Scientist: The target is the ribonuclease VapC from Cyanophyceae: MGYLLDTNIVSAFLKQNPEIGLKIRELRYQGQFIGISGITYYEIQRGLLRTNATKKLALFEQFCQDYPILFLDDLRIFQKASEIDADLTRQGRIIQDADILIAATAIAHGLILVSHDSDLTRVKDLQLENWLIA

The starting design is an 83-residue minibinder: SFEGFVERLRERYRAAREVIEDPRDLEELERAMRDFEAAYARLMEVDNAGLDFDNDEYAEAYNEFMDALDVLLRLLQEAAALQ

Folding the sequences together gives this model.
């Protein structure tokens, strides 16, 4: 079983949310795969650089040493993303390209996407968990 | 929930105590559990005071809690392997 953490979950980790920190550690000690998309890396990194958040930048660099980054390096990811976009468009739903590509990455790698974005519940074949709701 | 997760850790601790035979290993587990409970109580105190990640006291309590958790989780995983 493996997990792909969405941008908002990584943001919560960097803000030292104890529930997120606890859950990530529990899964790691269970031997579960935990990673992020290269898109999530970009979104977090640019935000931290924009605000010169030196402390969080160091924390994020350590996070990336401990957890792998999955890149958009397989045509199957783009094929799946295209299918998701077409299906959502036929339903009259608009989801940002970044979110579609992250969901496609999770599906292509057989990972559970961790996000609180309820729009993603409409993506077929996506395994979704929300760790931020009390 | 966070509180629910802590209670499940307590249940795992109690189970681990039943399978560990070496007195030195048992003492190590008991110390890790005490350190975890103390760190948890401190984190809850600073959290209930409304402090957050921008406060040095919160950051220190958070880091101490996560360090104690790491030790406890390792010991609980080792004990589970004995079953």
């Amino acid at each position: 079983m493996g997990y792909l953490l969405d941008t908002n979950i990584v943001s919560a980790f960097l803000k030292q949310n104890p529930e997120i920190g606890l859950k990530i550690r529990e899964l790691r000690y269970q031997g579960q795969f935990i990673g992020i998309s290269g898109i999530t890396y970009y979104e977090i990194q640019r935000g931290l650089l924009r605000t010169n958040a030196t402390k969080k930048l160091a924390l994020f660099e350590q996070f990336c040493q401990d957890y792998p980054i999955l890149f958009l390096d397989d045509l199957r990811i783009f094929q799946k993303a295209s299918e998701i976009d077409a299906d959502l468009t036929r339903q009259g739903r608009i989801i940002q390209d970044a979110d579609i590509l992250i969901a496609a990455t999770a599906i292509a790698h057989g990972l559970i996407l961790v996000s609180h974005d309820s729009d993603l519940t409409r993506v077929k074949d996506l395994q979704l968990e929300n760790w931020l709701i009390a | 929930s966070f509180e629910g997760f802590v209670e499940r850790l307590r249940e795992r601790y109690r189970a681990a105590r039943e399978v560990i035979e070496d007195p030195r290993d048992l003492e190590e587990l008991e110390r890790a559990m005490r350190d975890f409970e103390a760190a948890y109580a401190r984190l809850m105190e600073v959290d209930n005071a409304g402090l957050d990640f921008d406060n040095d006291e919160y950051a220190e309590a958070y880091n101490e809690f996560m360090d104690a958790l790491d030790v406890l989780l390792r010991l609980l995983q080792e004990a589970a392997a004995l079953q």

How does it sit on the target?

Colleague: It lies against a target helix and the loop just before it. The binder's F2 and F5, in helix 1, rest on the target's L22, and L43, in helix 2, meets the target's P18. The binder's loop residue F53, with Y58 and Y62 of helix 3, gathers around the target's Q16. Further along helix 3, M66, L69, D70 and L73 surround the target's R25. All structures and binding changes here are computed predictions, not laboratory measurements.

Scientist: What happens with F53→M in the binder's loop and D70→E in helix 3?

Colleague: Predicted binding is far weaker. F53 lies against the target's K15, Q16 and K56, and D70 forms a salt bridge with its R25. Methionine lacks the flat ring, and glutamate carries the charge further out. Either could matter, but the variant has no reliable placement to inspect.

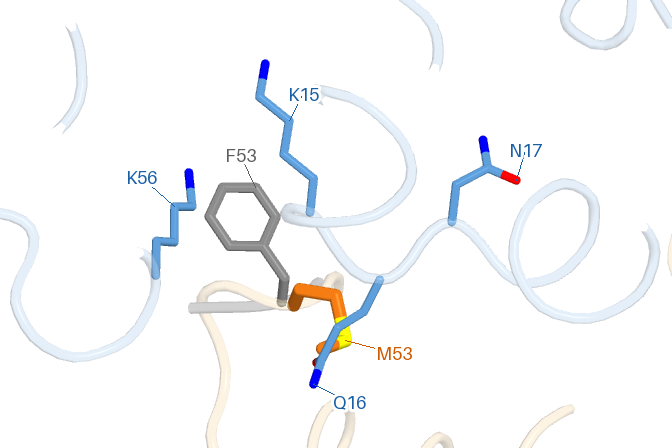
F53→M overlaid on the earlier pose, with the old side chain gray, the new one orange, and target residues K15, Q16, N17 and K56 blue. Here and below, any dashes link polar atoms that lie close in one sampled model; the description keeps to bonds found in a majority of the models.

Scientist: And R12→M in helix 1 with M66→R in helix 3?

Colleague: That pair is predicted to bind much worse than the start, and its position is uncertain. R12 only grazes the target's E26, while M66 covers its P18, G21 and R25. An arginine beside R25 might be repelled, though this step cannot separate the two changes.

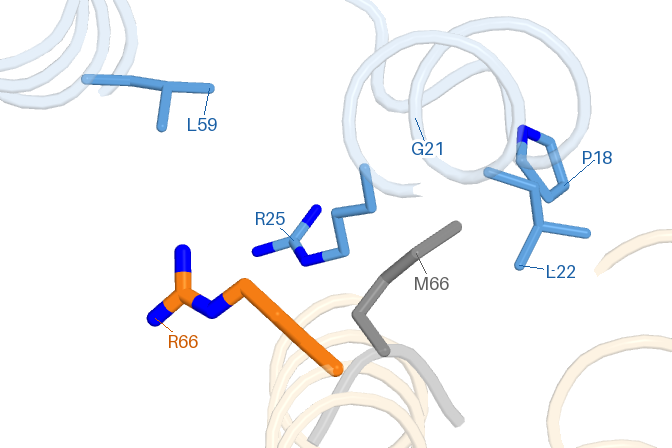
M66→R with target residues P18, G21, L22, R25 and L59.

Scientist: How about F2→Y in helix 1 and Y62→E in helix 3?

Colleague: Again, predicted binding is far weaker, with no dependable arrangement. F2 contacts the target's P18, E19 and L22, and Y62 leans on its Q16. One change adds a hydroxyl and the other trades a ring for a charge, so either might disturb the packing.

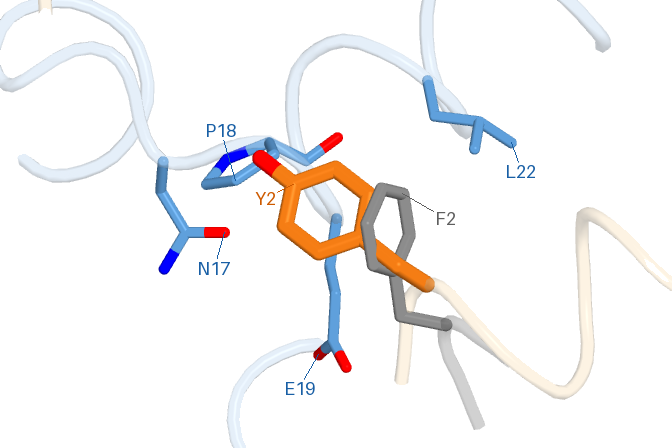
F2→Y overlaid on the earlier pose, beside target residues N17, P18, E19 and L22.

Scientist: What does L43→K do on its own, in helix 2?

Colleague: It is predicted to bind far worse. Leucine offers a nonpolar surface to the ring of the target's P18. The lysine variant cannot be placed with confidence, but partly burying a charge there would plausibly be costly.

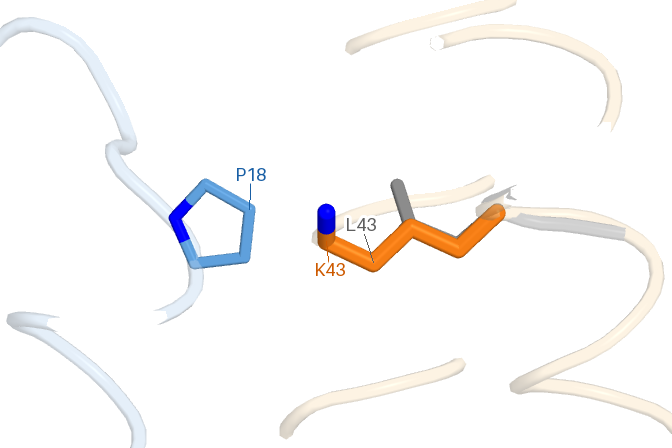
L43→K overlaid on the earlier pose, beside target residue P18.

Scientist: And Q77→E, toward the end of helix 3?

Colleague: Predicted binding is weaker than for the start. Q77 just brushes the target's Y29, and glutamate adds a negative charge at much the same size. The new complex is uncertain, and so faint a contact doesn't explain the loss.

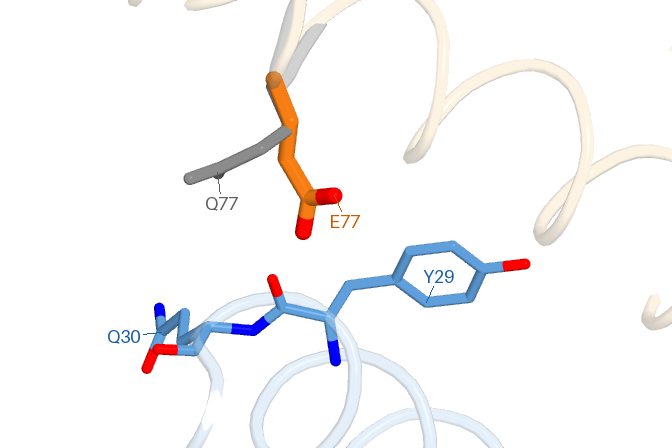
Q77→E overlaid on the earlier pose, near target residues Y29 and Q30.

Scientist: What about D70→Y in the same helix?

Colleague: That variant is predicted to bind much worse, with no clear docking. Tyrosine is bulky and neutral, so it cannot reproduce the aspartate's salt bridge to the target's R25, which may be the cause.

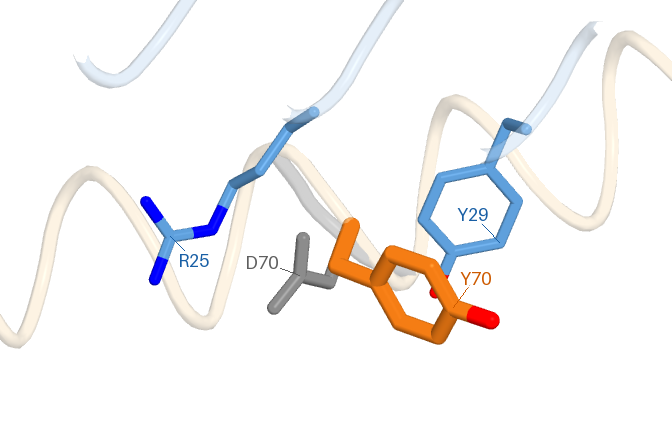
D70→Y overlaid on the earlier pose, beside target residues R25 and Y29.

Scientist: A turn further along, how does R74→S fare?

Colleague: It is predicted to bind worse. R74 makes only glancing contact with the target's Y29, and the variant's placement is unresolved. Serine removes a charge and favors helices less, but the contacts leave the reason open.

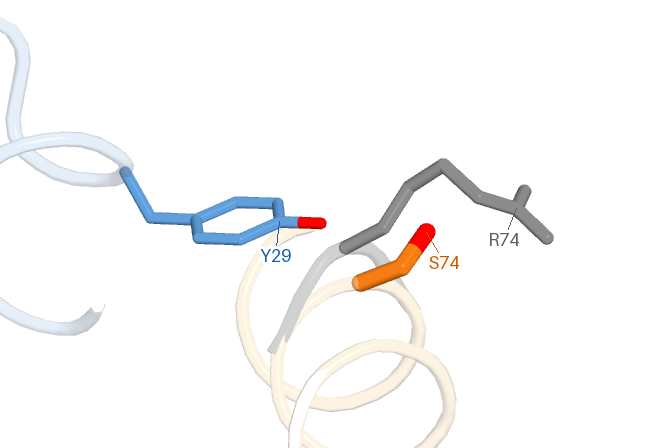
R74→S with target residue Y29.

Scientist: And D70→V?

Colleague: Predicted binding is far weaker, again without a trustworthy arrangement. Valine, like tyrosine, cannot pair with the charge of the target's R25. Glutamate can, and that variant also fares badly, but it includes F53→M. The charge probably matters, and the length may too.

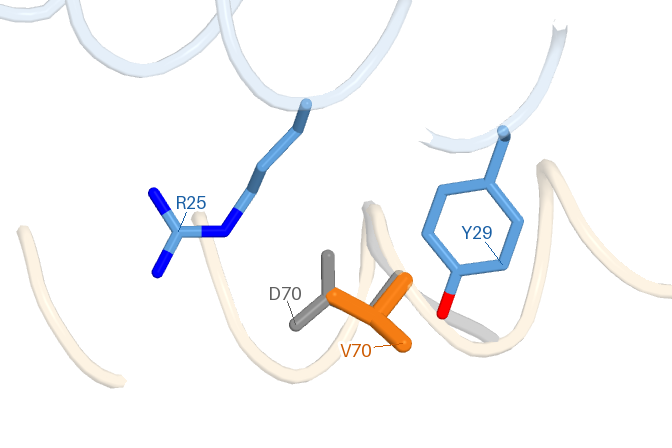
D70→V overlaid on the earlier pose, beside target residues R25 and Y29.

Scientist: What comes of A59→S, early in helix 3?

Colleague: It is predicted to bind far better than the start and becomes the current lead. Alanine scarcely reaches the target's Q16, whereas serine hydrogen-bonds to both Q16 and K55. The binder's F53 also gains a backbone hydrogen bond with that lysine. A small hydroxyl seems to secure this end of the interface while needing little extra room.

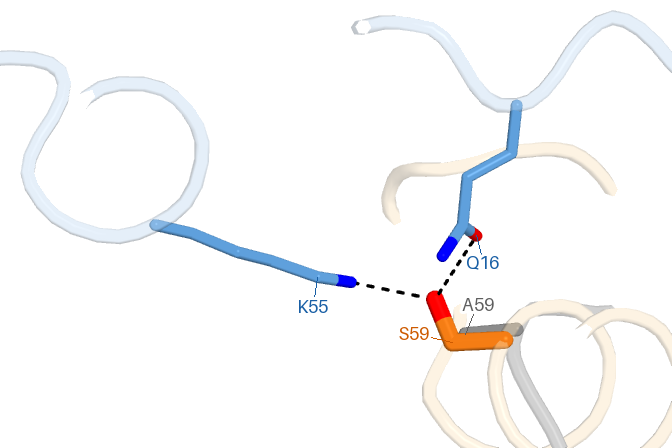
A59→S with target residues Q16 and K55.

Scientist: With S59 kept, what does Y62→W do nearby?

Colleague: Predicted binding is much weaker than for the current lead, where Y62 fits against the target's Q16 and P18. The variant has no reliable placement. Tryptophan is still aromatic, so tyrosine's particular size or its hydroxyl may be what suits this spot.

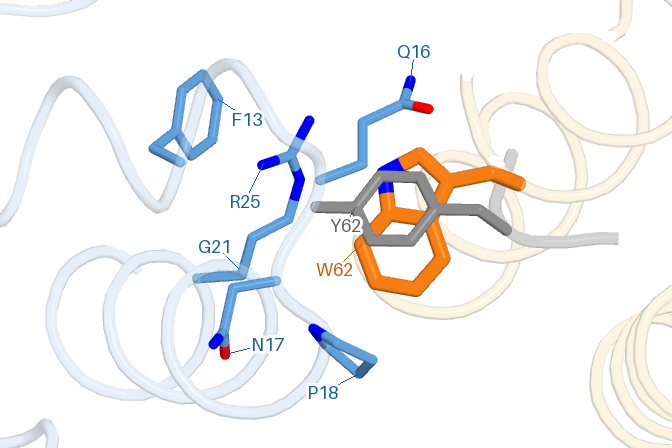
Y62→W among target residues F13, Q16, N17, P18, G21 and R25.

Scientist: And F2→W, at the start of helix 1?

Colleague: That one is predicted to bind worse. Tryptophan keeps the contacts with the target's P18, E19 and L22 and adds a backbone hydrogen bond to E19. Elsewhere, however, S59 loses its bond to the target's K55, Y62 leaves the target's P18, and R74 leaves its Y29. The larger ring may shift the whole binder.

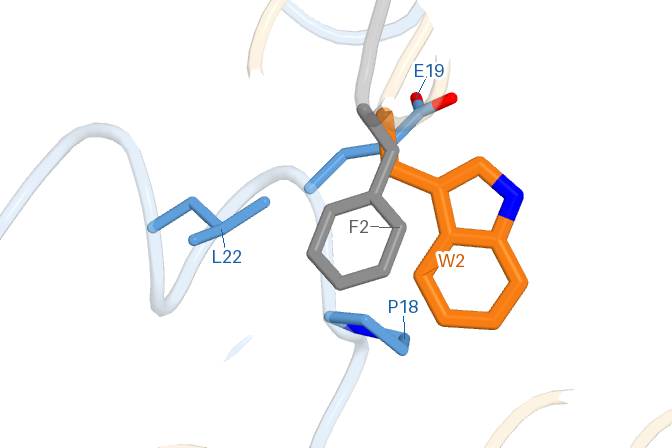
F2→W with target residues P18, E19 and L22.

Scientist: How does a step with Y58→F and M66→S, both in helix 3, turn out?

Colleague: Predicted binding is weaker. Without its hydroxyl, residue 58 loses a hydrogen bond to the backbone of the target's Q16 and only skims K15 and Q16. S66 hydrogen-bonds to the target's R25 but gives up methionine's packing on P18, G21 and R25. The binder's Y62 also comes off P18. Both changes remove something plausibly useful, so neither takes the blame alone.

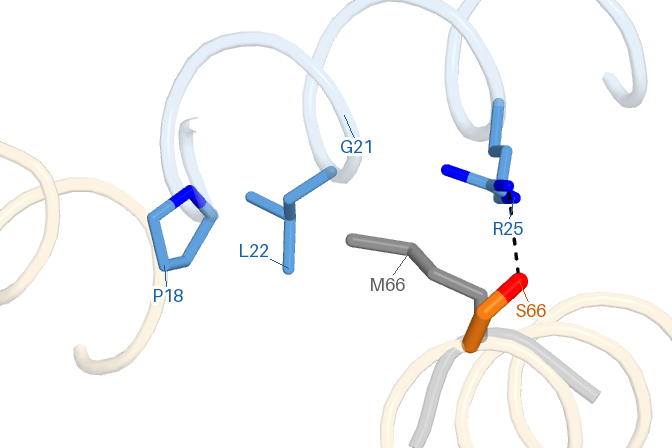
M66→S with target residues P18, G21, L22 and R25.

Scientist: What about F2→L in helix 1?

Colleague: It is predicted to bind far better, so the current lead now carries L2 and S59. Leucine touches only the target's P18, where phenylalanine also reaches E19 and L22, so added contact doesn't explain the gain. Taken with the tryptophan result, it suggests that a smaller nonpolar side chain lets the binder seat more comfortably.

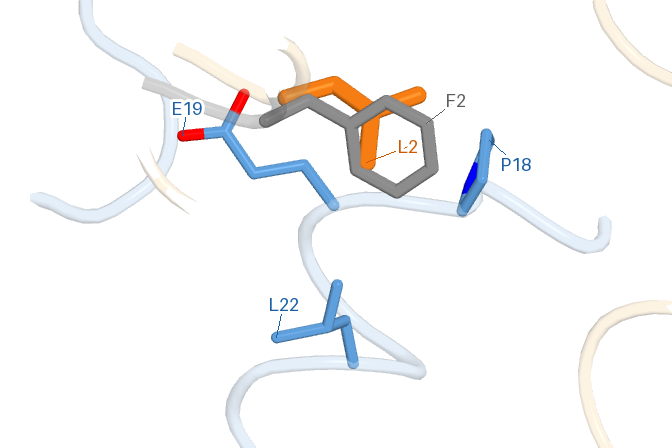
F2→L with target residues P18, E19 and L22.

Scientist: And L73→V in helix 3?

Colleague: Predicted binding is about the same, and L73 stays. Valine keeps the contact with the target's Y29 but loses R25. Other contacts shuffle: the binder's L69 gains Y29, its F5 moves from the target's E19 and K23 to E26, and its L2 trades packing on P18 for a backbone hydrogen bond to E19. These may roughly cancel.

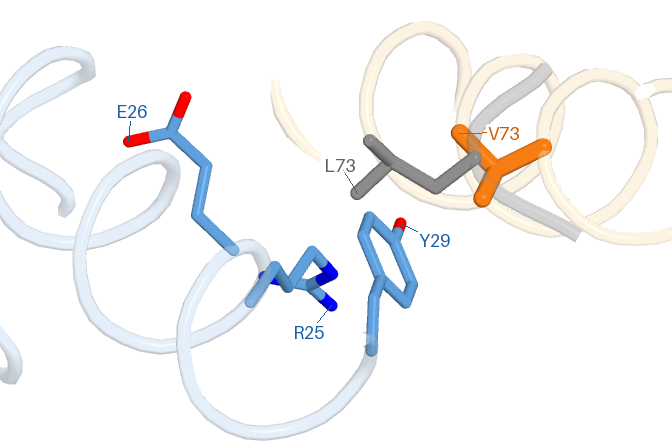
L73→V with target residues R25, E26 and Y29.

Scientist: What does F5→W do in helix 1?

Colleague: It leaves predicted binding essentially unchanged and isn't carried forward. Tryptophan retains phenylalanine's contacts with the target's E19, L22 and K23, reaches E26, and hydrogen-bonds to E19. Those additions bring no evident benefit, perhaps because covering charged residues also costs them contact with water.

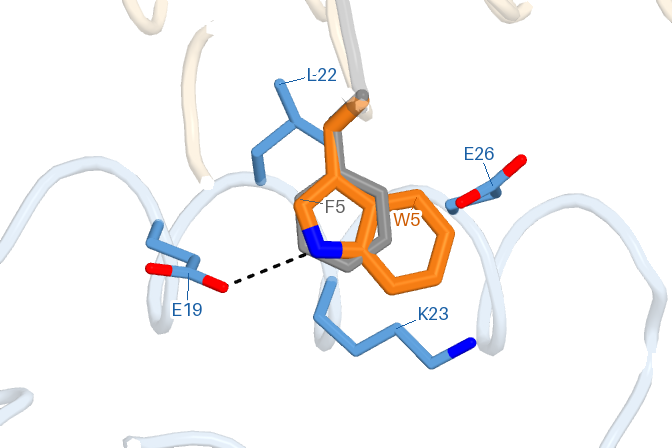
F5→W with target residues E19, L22, K23 and E26.

Scientist: And F5→S in helix 1 together with Q77→E in helix 3?

Colleague: Predicted binding is stronger, and both join the current lead. Serine keeps only the contact with the target's L22, while E77 settles against its Y29 and Q30, where glutamine merely grazes Y29. The binder's L9 now reaches L22, and its L2 gains a backbone hydrogen bond to E19. On the other hand, the binder's R8 nears the like charge of the target's K23, and M66 leaves the target's P18. Less bulk may let helix 1 sit differently, but neither change is isolated in this background, and Q77→E alone weakens predicted binding in the start.

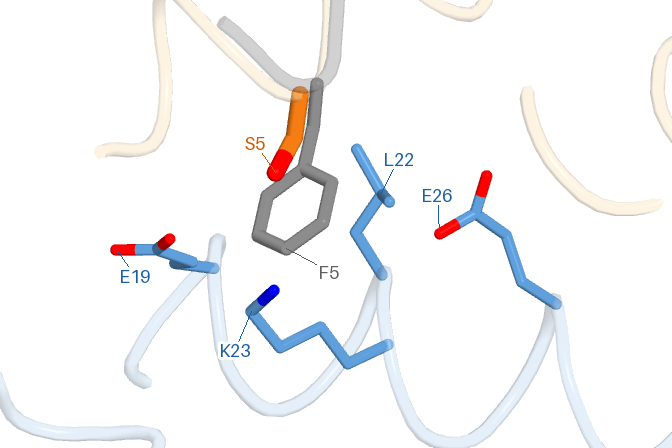
F5→S with target residues E19, L22, K23 and E26.

Scientist: Which design comes out best overall?

Colleague: The one carrying F2→L, F5→S, A59→S and Q77→E, which is predicted to bind far better than the start, with a confidently modelled interface: SLEGSVERLRERYRAAREVIEDPRDLEELERAMRDFEAAYARLMEVDNAGLDFDNDEYSEAYNEFMDALDVLLRLLEEAAALQ

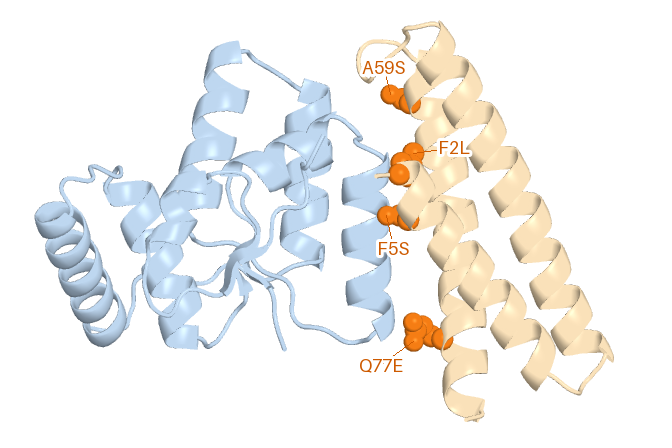
The whole final complex, with the target pale blue, the binder pale orange, and side chains that differ from the start as orange spheres.

Scientist: So what does this target want from a binder?

Colleague: Around the target's Q16 and K55, the predictions favor hydrogen-bonding hydroxyls, most clearly the binder's S59 and probably Y58, flanked by the rings of F53 and Y62. The target's P18 suits a nonpolar surround, supplied by the binder's L2, L43, Y62 and F65. Its R25 is best served by aspartate at binder position 70, with M66, L69 and L73 packed alongside, and its Y29 meets binder positions 70, 73, 74 and 77.

In helix 1, the predictions favor modest size, with leucine at position 2 and no apparent need for a ring at 5. They argue against tryptophan at 2 or 62, lysine at 43, serine at 74, and neutral replacements for D70. Glutamate at 77 is favored only in the company of other changes, so its value has to be judged in context.